Mutating a minibinder against a bacterial DNA-binding response regulator

Target, a bacterial DNA-binding response regulator or one domain of it: MQSQALSEDIEGLSNREREILALMAQGKTNAGIAKTLYITEGSVEKHISNILNKLGIDGGDDTHRRVAAVLKYLGLAPSD

Starting binder, 67 residues: SKSVRERIMEAADIWHRNQVRDFDEKLKAIGVSEEDSEKKKAEFKRELYGVFEAELEKIEAARRAAQ

Predicted starting complex, target first:
């Protein structure tokens, strides 16, 4: 059995969404993620919106929501 | 073994190092002085750690409610 390195909530993300979430966890900005994946920043923003919705992270400003997502990715936030 | 608080603050450190680098590059690209850059970076740091502290407080509150 794999360890609890990843939250079970993220198992519903696509492979692209998991890549983006992993880069967010490294502290990369939208520009950094876009450069790393060779996509536009607009595309990154759409993927992040989908990630936040799939993780059930609603409300708050963008920074709070992204931090919440990263903490779920790292296994530091409780699942609902 | 590290506490939840310690692990969250480590995540904040990683986030700060990487995001302040991008922030600093943007400030240099538009010609912000070194003195103004240091002030903006200090404010950025305070705001970022404040967000991580706020999320930590939510996590701790949720854990108490589940007991």
């Amino acid at each position: 059995m794999q360890s609890q390195a990843l939250s079970e909530d993220i198992e519903g993300l696509s492979n692209r969404e998991r890549e983006i979430l992993a880069l967010m966890a490294q502290g990369k900005t939208n520009a950094g993620i876009a450069k790393t994946l060779y996509i536009t920043e607009g595309s990154v923003e759409k993927h992040i919106s989908n990630i936040l919705n799939k993780l059930g992270i609603d409300g708050g400003d963008d920074t709070h929501r992204r931090v919440a997502a990263v903490l779920k990715y790292l296994g530091l936030a409780p699942s609902d | 073994s590290k506490s939840v608080r310690e692990r969250i603050m480590e995540a904040a450190d990683i986030w700060h190092r990487n995001q302040v680098r991008d922030f600093d590059e943007k400030l240099k690209a538009i010609g912000v002085s070194e003195e103004d850059s240091e002030k903006k970076k200090a404010e950025f740091k305070r705001e970022l750690y404040g967000v991580f502290e706020a999320e930590l407080e939510k996590i701790e509150a949720a854990r108490r409610a589940a007991q």

The site combines a hydrophobic surface, formed by target V67, V70, L71, L74 and the loop from L76 to P78, with a polar edge from Q26 to T29. On binder helix 1, R7 and I8 meet target L76, W15 lies against target G27, R66, V67 and V70, and N18 and Q19 hydrogen-bond to the backbone of the edge. On helix 2, V51, F52 and E55 gather around target V67.

Every structure and binding outcome described here is computed, not measured. Each variant mutates the baseline, the best binder so far.

1. What does V4->A do? Prediction: Binding weakens in silico. On helix 1, the valine only grazes target L76, yet with alanine the binder cannot be placed reliably. So light a contact does not fully explain the loss.

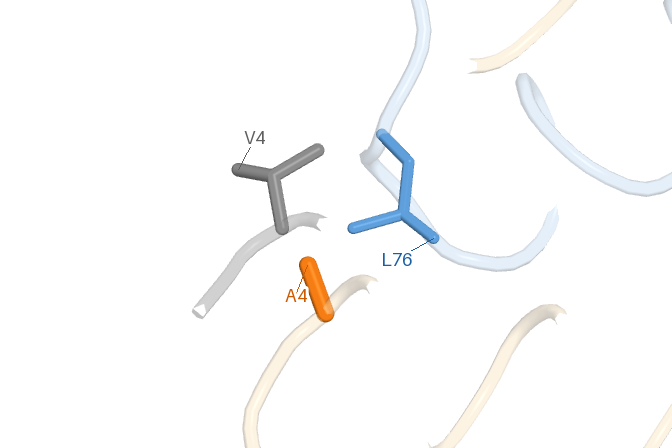
Binder V4->A beside target L76, with the old side chain gray, the new one orange and the target blue. The close-ups each come from a single predicted structure, whose polar contacts are dashed; the text follows the consensus of the predictions, so the two can differ.

2. How does V4->K/A54->H fare? Prediction: It underperforms in silico. Binder V4 brushes target L76, and A54 on helix 2 brushes target H64. With lysine and histidine there is no dependable binding pose. Added charge or bulk may fit these margins poorly, but the two effects cannot be separated.

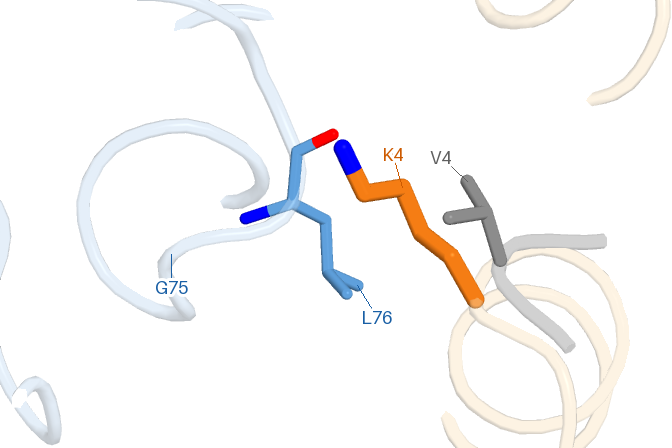
V4->K near target G75 and L76, with the variant laid onto the earlier design's pose.

3. What follows from I14->A/Q19->N? Prediction: Computed affinity falls. On helix 1, I14 rests against target Q26 and Q19 hydrogen-bonds to the backbone of target G27. Both replacements are shorter and may fail to reach the polar edge, although the modelled complex is too uncertain to show this.

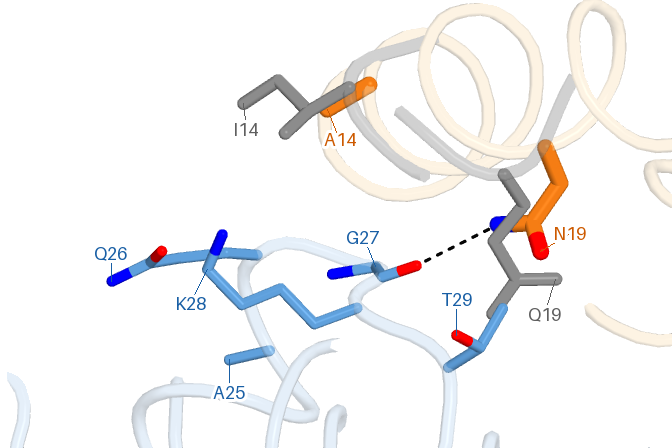
Q19->N and I14->A with target A25, Q26, G27, K28 and T29.

4. What happens with A11->L? Prediction: The variant outperforms the baseline in silico. The helix 1 alanine hardly reaches target L74, whereas leucine settles against both V70 and L74. Its larger nonpolar side chain probably covers hydrophobic surface that alanine leaves open. A11->L is carried forward in the new baseline.

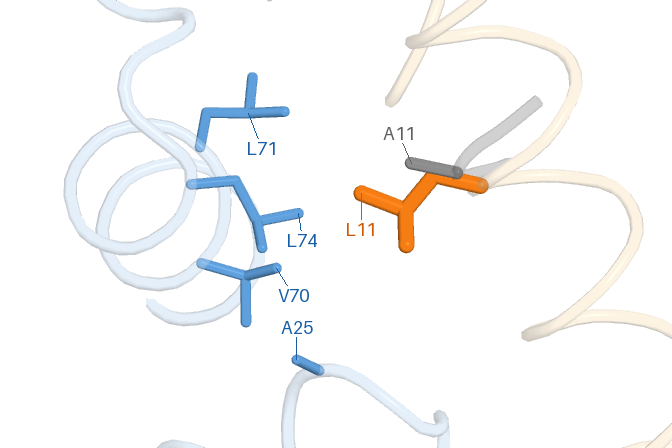
A11->L with target A25, V70, L71 and L74.

5. How does N18->Q/L48->N compare? Prediction: Modelled affinity falls steeply. Binder Q18 lies against target G27 and K28 but lacks the hydrogen bond that N18 makes to the Q26 backbone, and binder Q19 loses its bond to G27. On helix 2, N48 gives up leucine's faint contact with target T63. The lost bonds are a plausible cause, though either mutation could contribute.

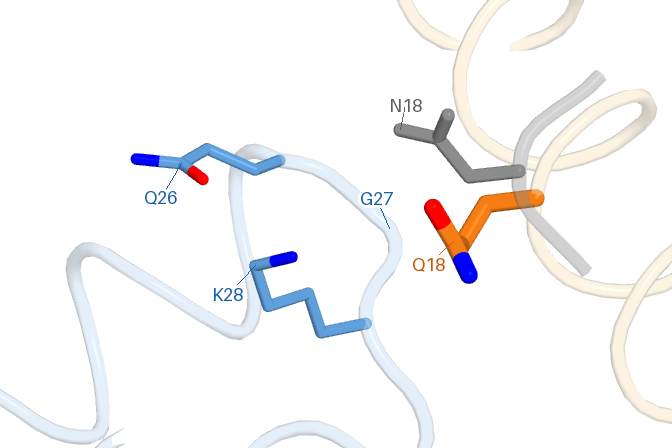
N18->Q beside target Q26, G27 and K28.

6. What is the effect of R7->Q/Q19->N? Prediction: The pair is expected to weaken binding. Binder Q7 only skims target L76, where arginine's long chain sits closely, and N19 misses the bond to target G27. Binder N18 switches its backbone bond from target Q26 to G27, L11 leaves target V70 and L74, and binder E47 nears the like-charged target D61. The shorter side chains seem to shift the whole interface.

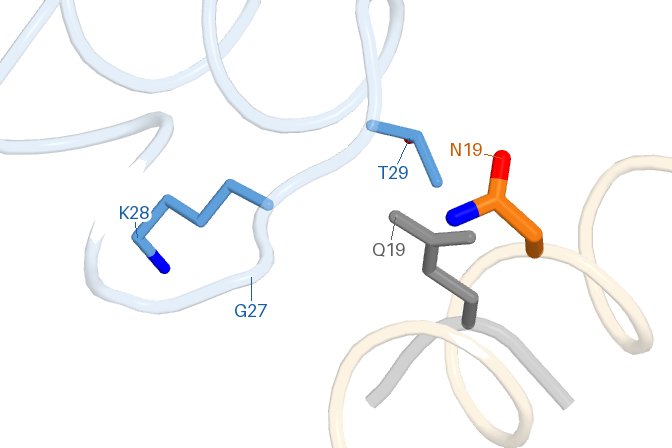
Q19->N beside target G27, K28 and T29.

7. Does H16->V change anything? Prediction: It underperforms in silico. Neither residue at this helix 1 position keeps contact with the target, but neighbouring W15 loses its packing against target R66 and V70. Valine is a poor helix former and may disturb the tryptophan's placement indirectly.

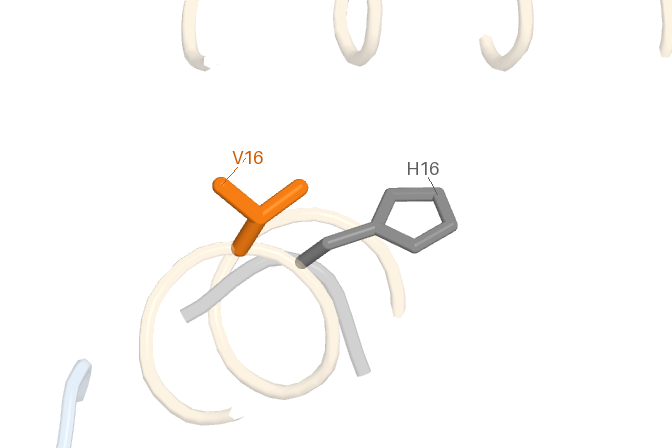
H16->V, with no target residue close enough to draw.

8. What does I59->T do? Prediction: Computed affinity is essentially unchanged. On helix 2, isoleucine leans on target A77 and P78, while threonine instead hydrogen-bonds to the backbone of target L76. Binder I8 also gains packing against L76. The gains and losses appear to cancel, so the baseline keeps I59.

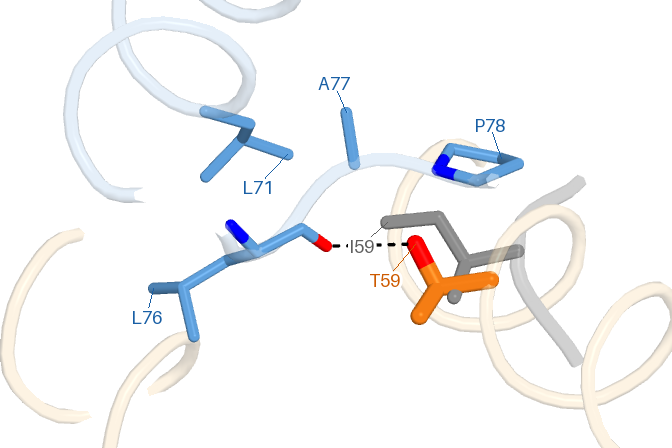
I59->T with target L71, L76, A77 and P78.

9. How does F52->Y fare? Prediction: It is expected to weaken binding greatly. The helix 2 phenylalanine sits against target V67, and adding a hydroxyl leaves no credible pose. This nonpolar spot may offer the hydroxyl neither room nor a hydrogen-bond partner.

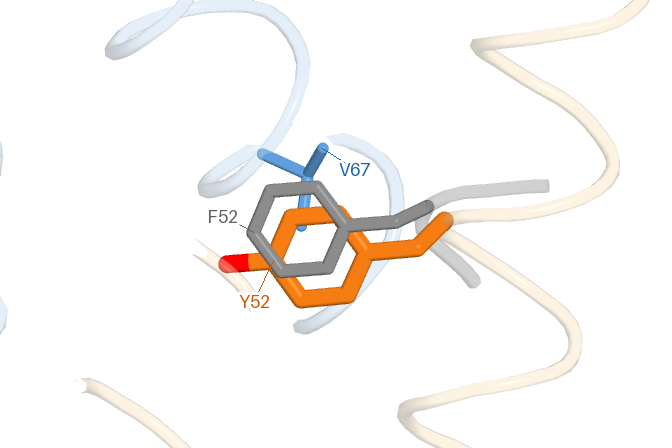
F52->Y beside target V67.

10. What comes of R7->M/E55->Y? Prediction: Modelled affinity falls. Binder Y55 keeps glutamate's contacts with target V67 and L71 and adds H64 and A68, but M7 scarcely meets target L76. Binder I8 parts from target L71, and L11 from target V70 and L74. Binder K26 gains a salt bridge to target E41 and N18 a bond to target G27, while E47 approaches target D61. The gains apparently fail to repay the lost helix 1 packing.

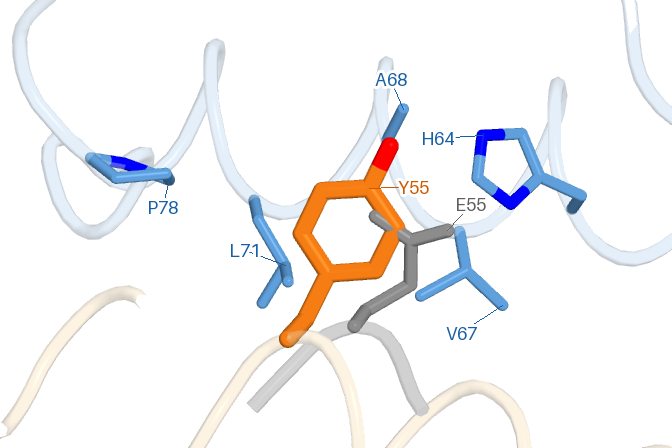
E55->Y with target H64, V67, A68, L71 and P78.

11. What about N18->R/E55->G? Prediction: The variant underperforms by a wide margin in silico. Binder R18 retains the backbone bond to target Q26 but brings a positive charge near target K28. G55 gives up the packing against target V67 and L71, and binder L11 slips off V70. Repulsion, lost packing and glycine's tendency to loosen helices could all contribute.

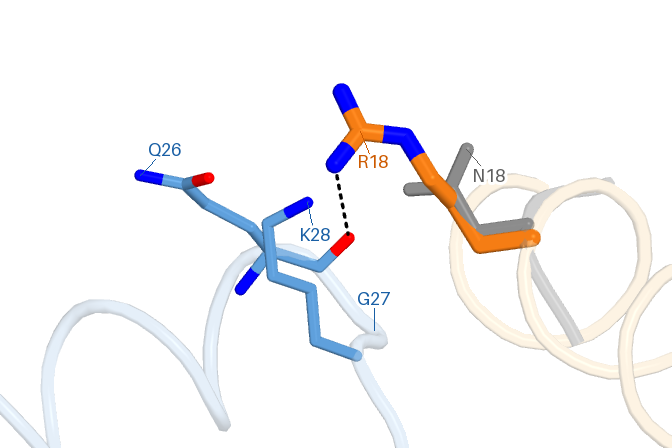
N18->R beside target Q26, G27 and K28.

12. How does A54->N compare? Prediction: Computed affinity drops. Asparagine turns alanine's light touch on target H64 into a hydrogen bond, but binder Q19 loses its bond to the target G27 backbone. The new bond may be worth less than the old one.

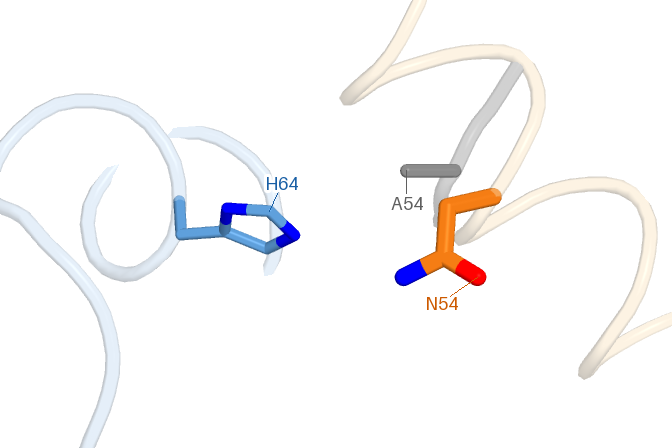
A54->N beside target H64.

13. What happens with L48->R/E55->L? Prediction: Binding is expected to weaken sharply. In the baseline, L48 grazes target T63 and E55 lies along target V67 and L71; the variant has no reliable pose. Leucine would seem to suit that surface, and arginine may upset the binder's own packing, but neither mutation is tested alone.

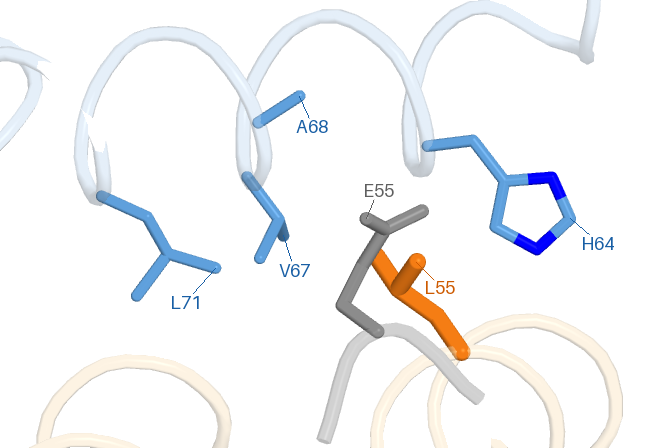
E55->L with target H64, V67, A68 and L71.

14. What does L11->N/F52->Y do? Prediction: It underperforms heavily in silico, and its placement on the target is uncertain. Polar asparagine replaces the leucine covering target V70 and L74, while tyrosine again replaces the phenylalanine on target V67. F52->Y alone causes a large loss, so the share due to L11->N is unknown.

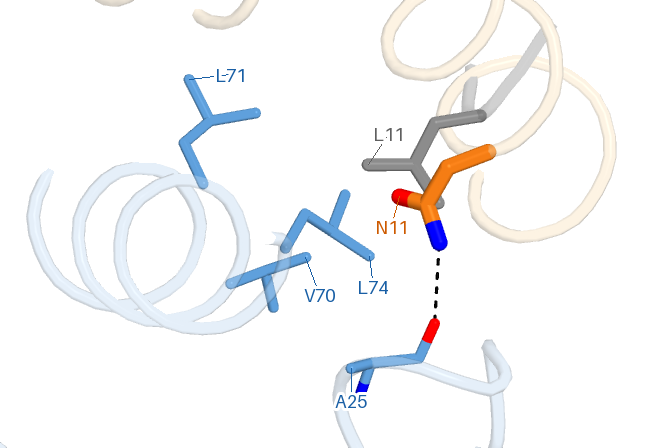
L11->N with target A25, V70, L71 and L74.

15. How does E57->R/I59->T fare? Prediction: Modelled affinity rises. Binder T59 bonds to the backbone of target L76 and rests against A77. Binder I8 gains packing against target L76, and binder R63 bonds to the target G75 backbone. Position 57 on helix 2 has no lasting target contact with either residue. Since I59->T alone is neutral, arginine probably helps indirectly, perhaps through charge or helix positioning, and it may need the threonine to do so. Both mutations join A11->L in the baseline.

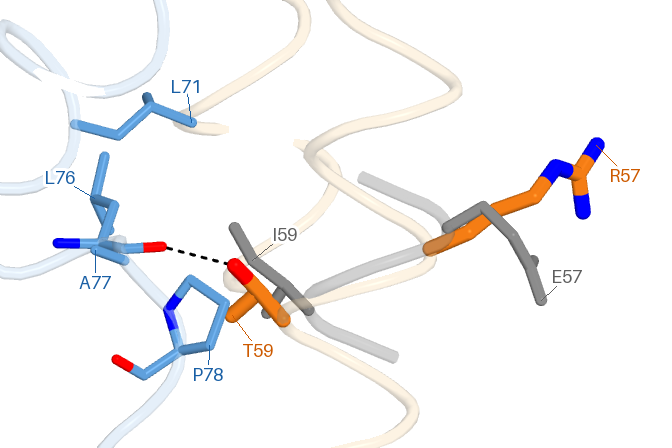
I59->T and E57->R with target L71, L76, A77 and P78.

16. What follows from F44->A/K58->L? Prediction: Computed affinity falls a long way. On helix 2, position 44 has no stable target contact and position 58 only brushes target P78, both before and after. Yet binder N18 moves its bond from target Q26 to G27, Q19 leaves target T29, and T59 leaves target A77. This suggests a change in the binder's shape or seating.

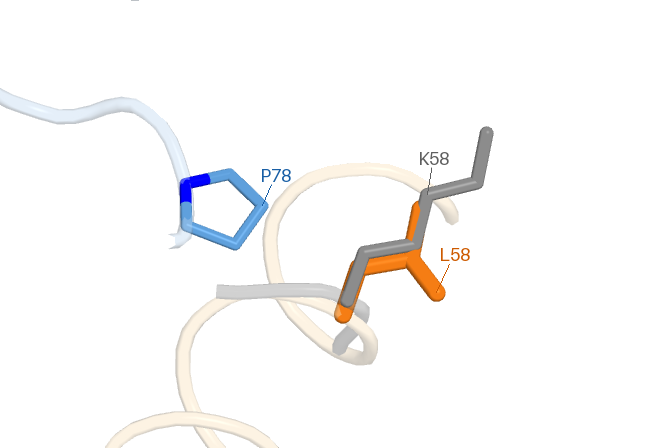
K58->L beside target P78.

17. What does Q19->N do on its own? Prediction: It is expected to weaken binding severely. One methylene shorter, asparagine misses the target G27 backbone and hardly meets T29. Binder N18 swaps target Q26 for G27, T59 loses target A77, and R63 loses its bond to target G75. A new salt bridge from binder K26 to target E41 does not compensate. Glutamine's reach appears to hold the interface in register.

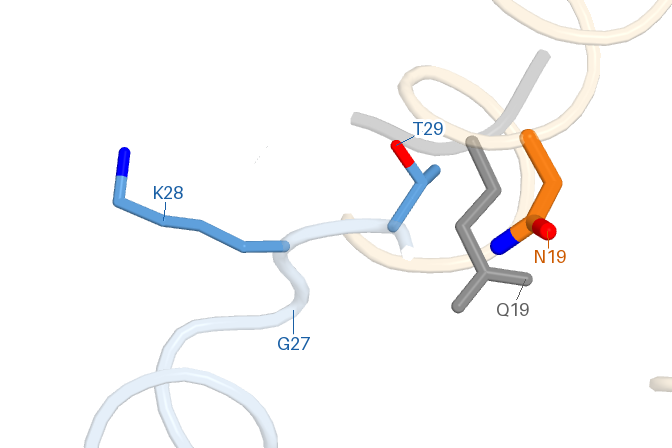
Q19->N with target G27, K28 and T29.

18. And F44->A on its own? Prediction: It strongly underperforms in silico. Neither residue engages the target steadily, but binder N18, Q19 and T59 shift as in variant 16, and E47 nears the like-charged target D61. F44->A is thus enough for a large loss without K58->L. The ring probably supports the binder's fold.

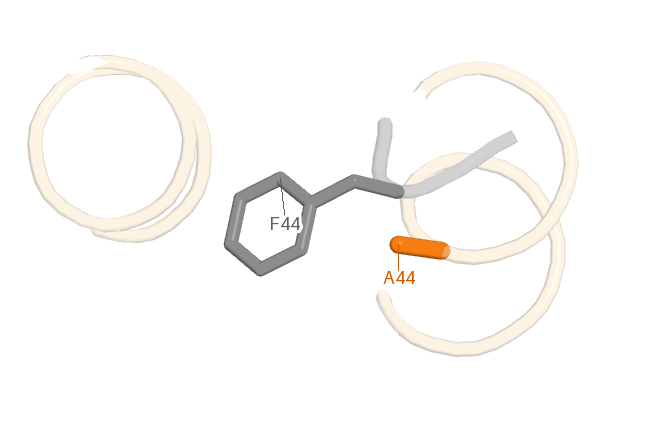
F44->A, with no target residue near enough to be shown.

19. How does R7->M/L48->W compare? Prediction: Modelled affinity falls sharply. Baseline R7 lies against target L76 and L48 just reaches target T63, but the variant yields no trustworthy pose. Methionine may hold L76 poorly, as in variant 10, and tryptophan may be too bulky; their effects are not separated.

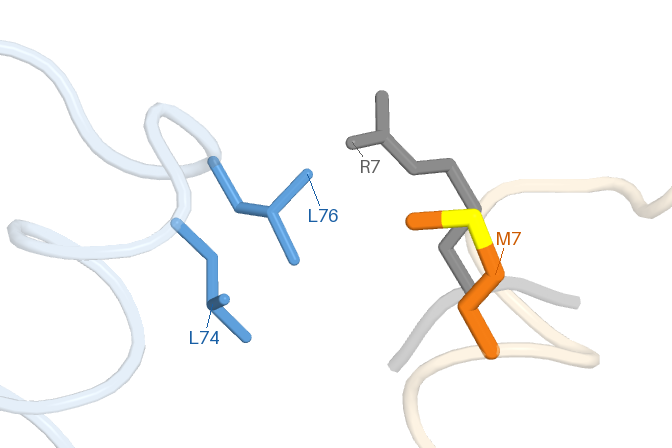
R7->M beside target L74 and L76.

The best design is variant 15, which carries A11->L/E57->R/I59->T, has a confidently predicted interface and far outperforms the start in silico: SKSVRERIMELADIWHRNQVRDFDEKLKAIGVSEEDSEKKKAEFKRELYGVFEAELRKTEAARRAAQ

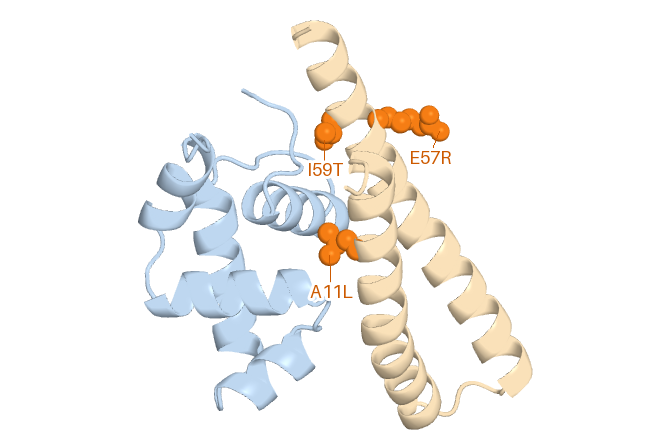
The whole final complex, with the target pale blue, the binder pale orange and the side chains of A11->L/E57->R/I59->T as orange spheres.

What does this target want from a binder? The predictions favor close packing over its hydrophobic surface: leucine at binder position 11 against target V70 and L74, R7 and I8 against target L76, and W15, V51, F52 and the carbon chain of E55 around target V67. At the polar edge they favor hydrogen-bonding side chains of the proper length, with N18 reaching the target Q26 backbone and Q19 the G27 backbone. Bonds from binder W15 to target M24 and from binder D22 to target T29 complete that edge. At the target's G75 to P78 loop, they favor binder T59 when paired with R57, with binder A62 and R63 adding contacts.

The predictions argue against shortening binder Q19, adding a hydroxyl to F52, or making F44->A or H16->V, even though those two positions lack steady target contact. Replacing binder R7, N18, L48 or E55 also looks unfavorable, though only paired mutations support this. A new contact tends not to pay in these models when it costs the packing of binder L11 or the backbone bonds at the polar edge.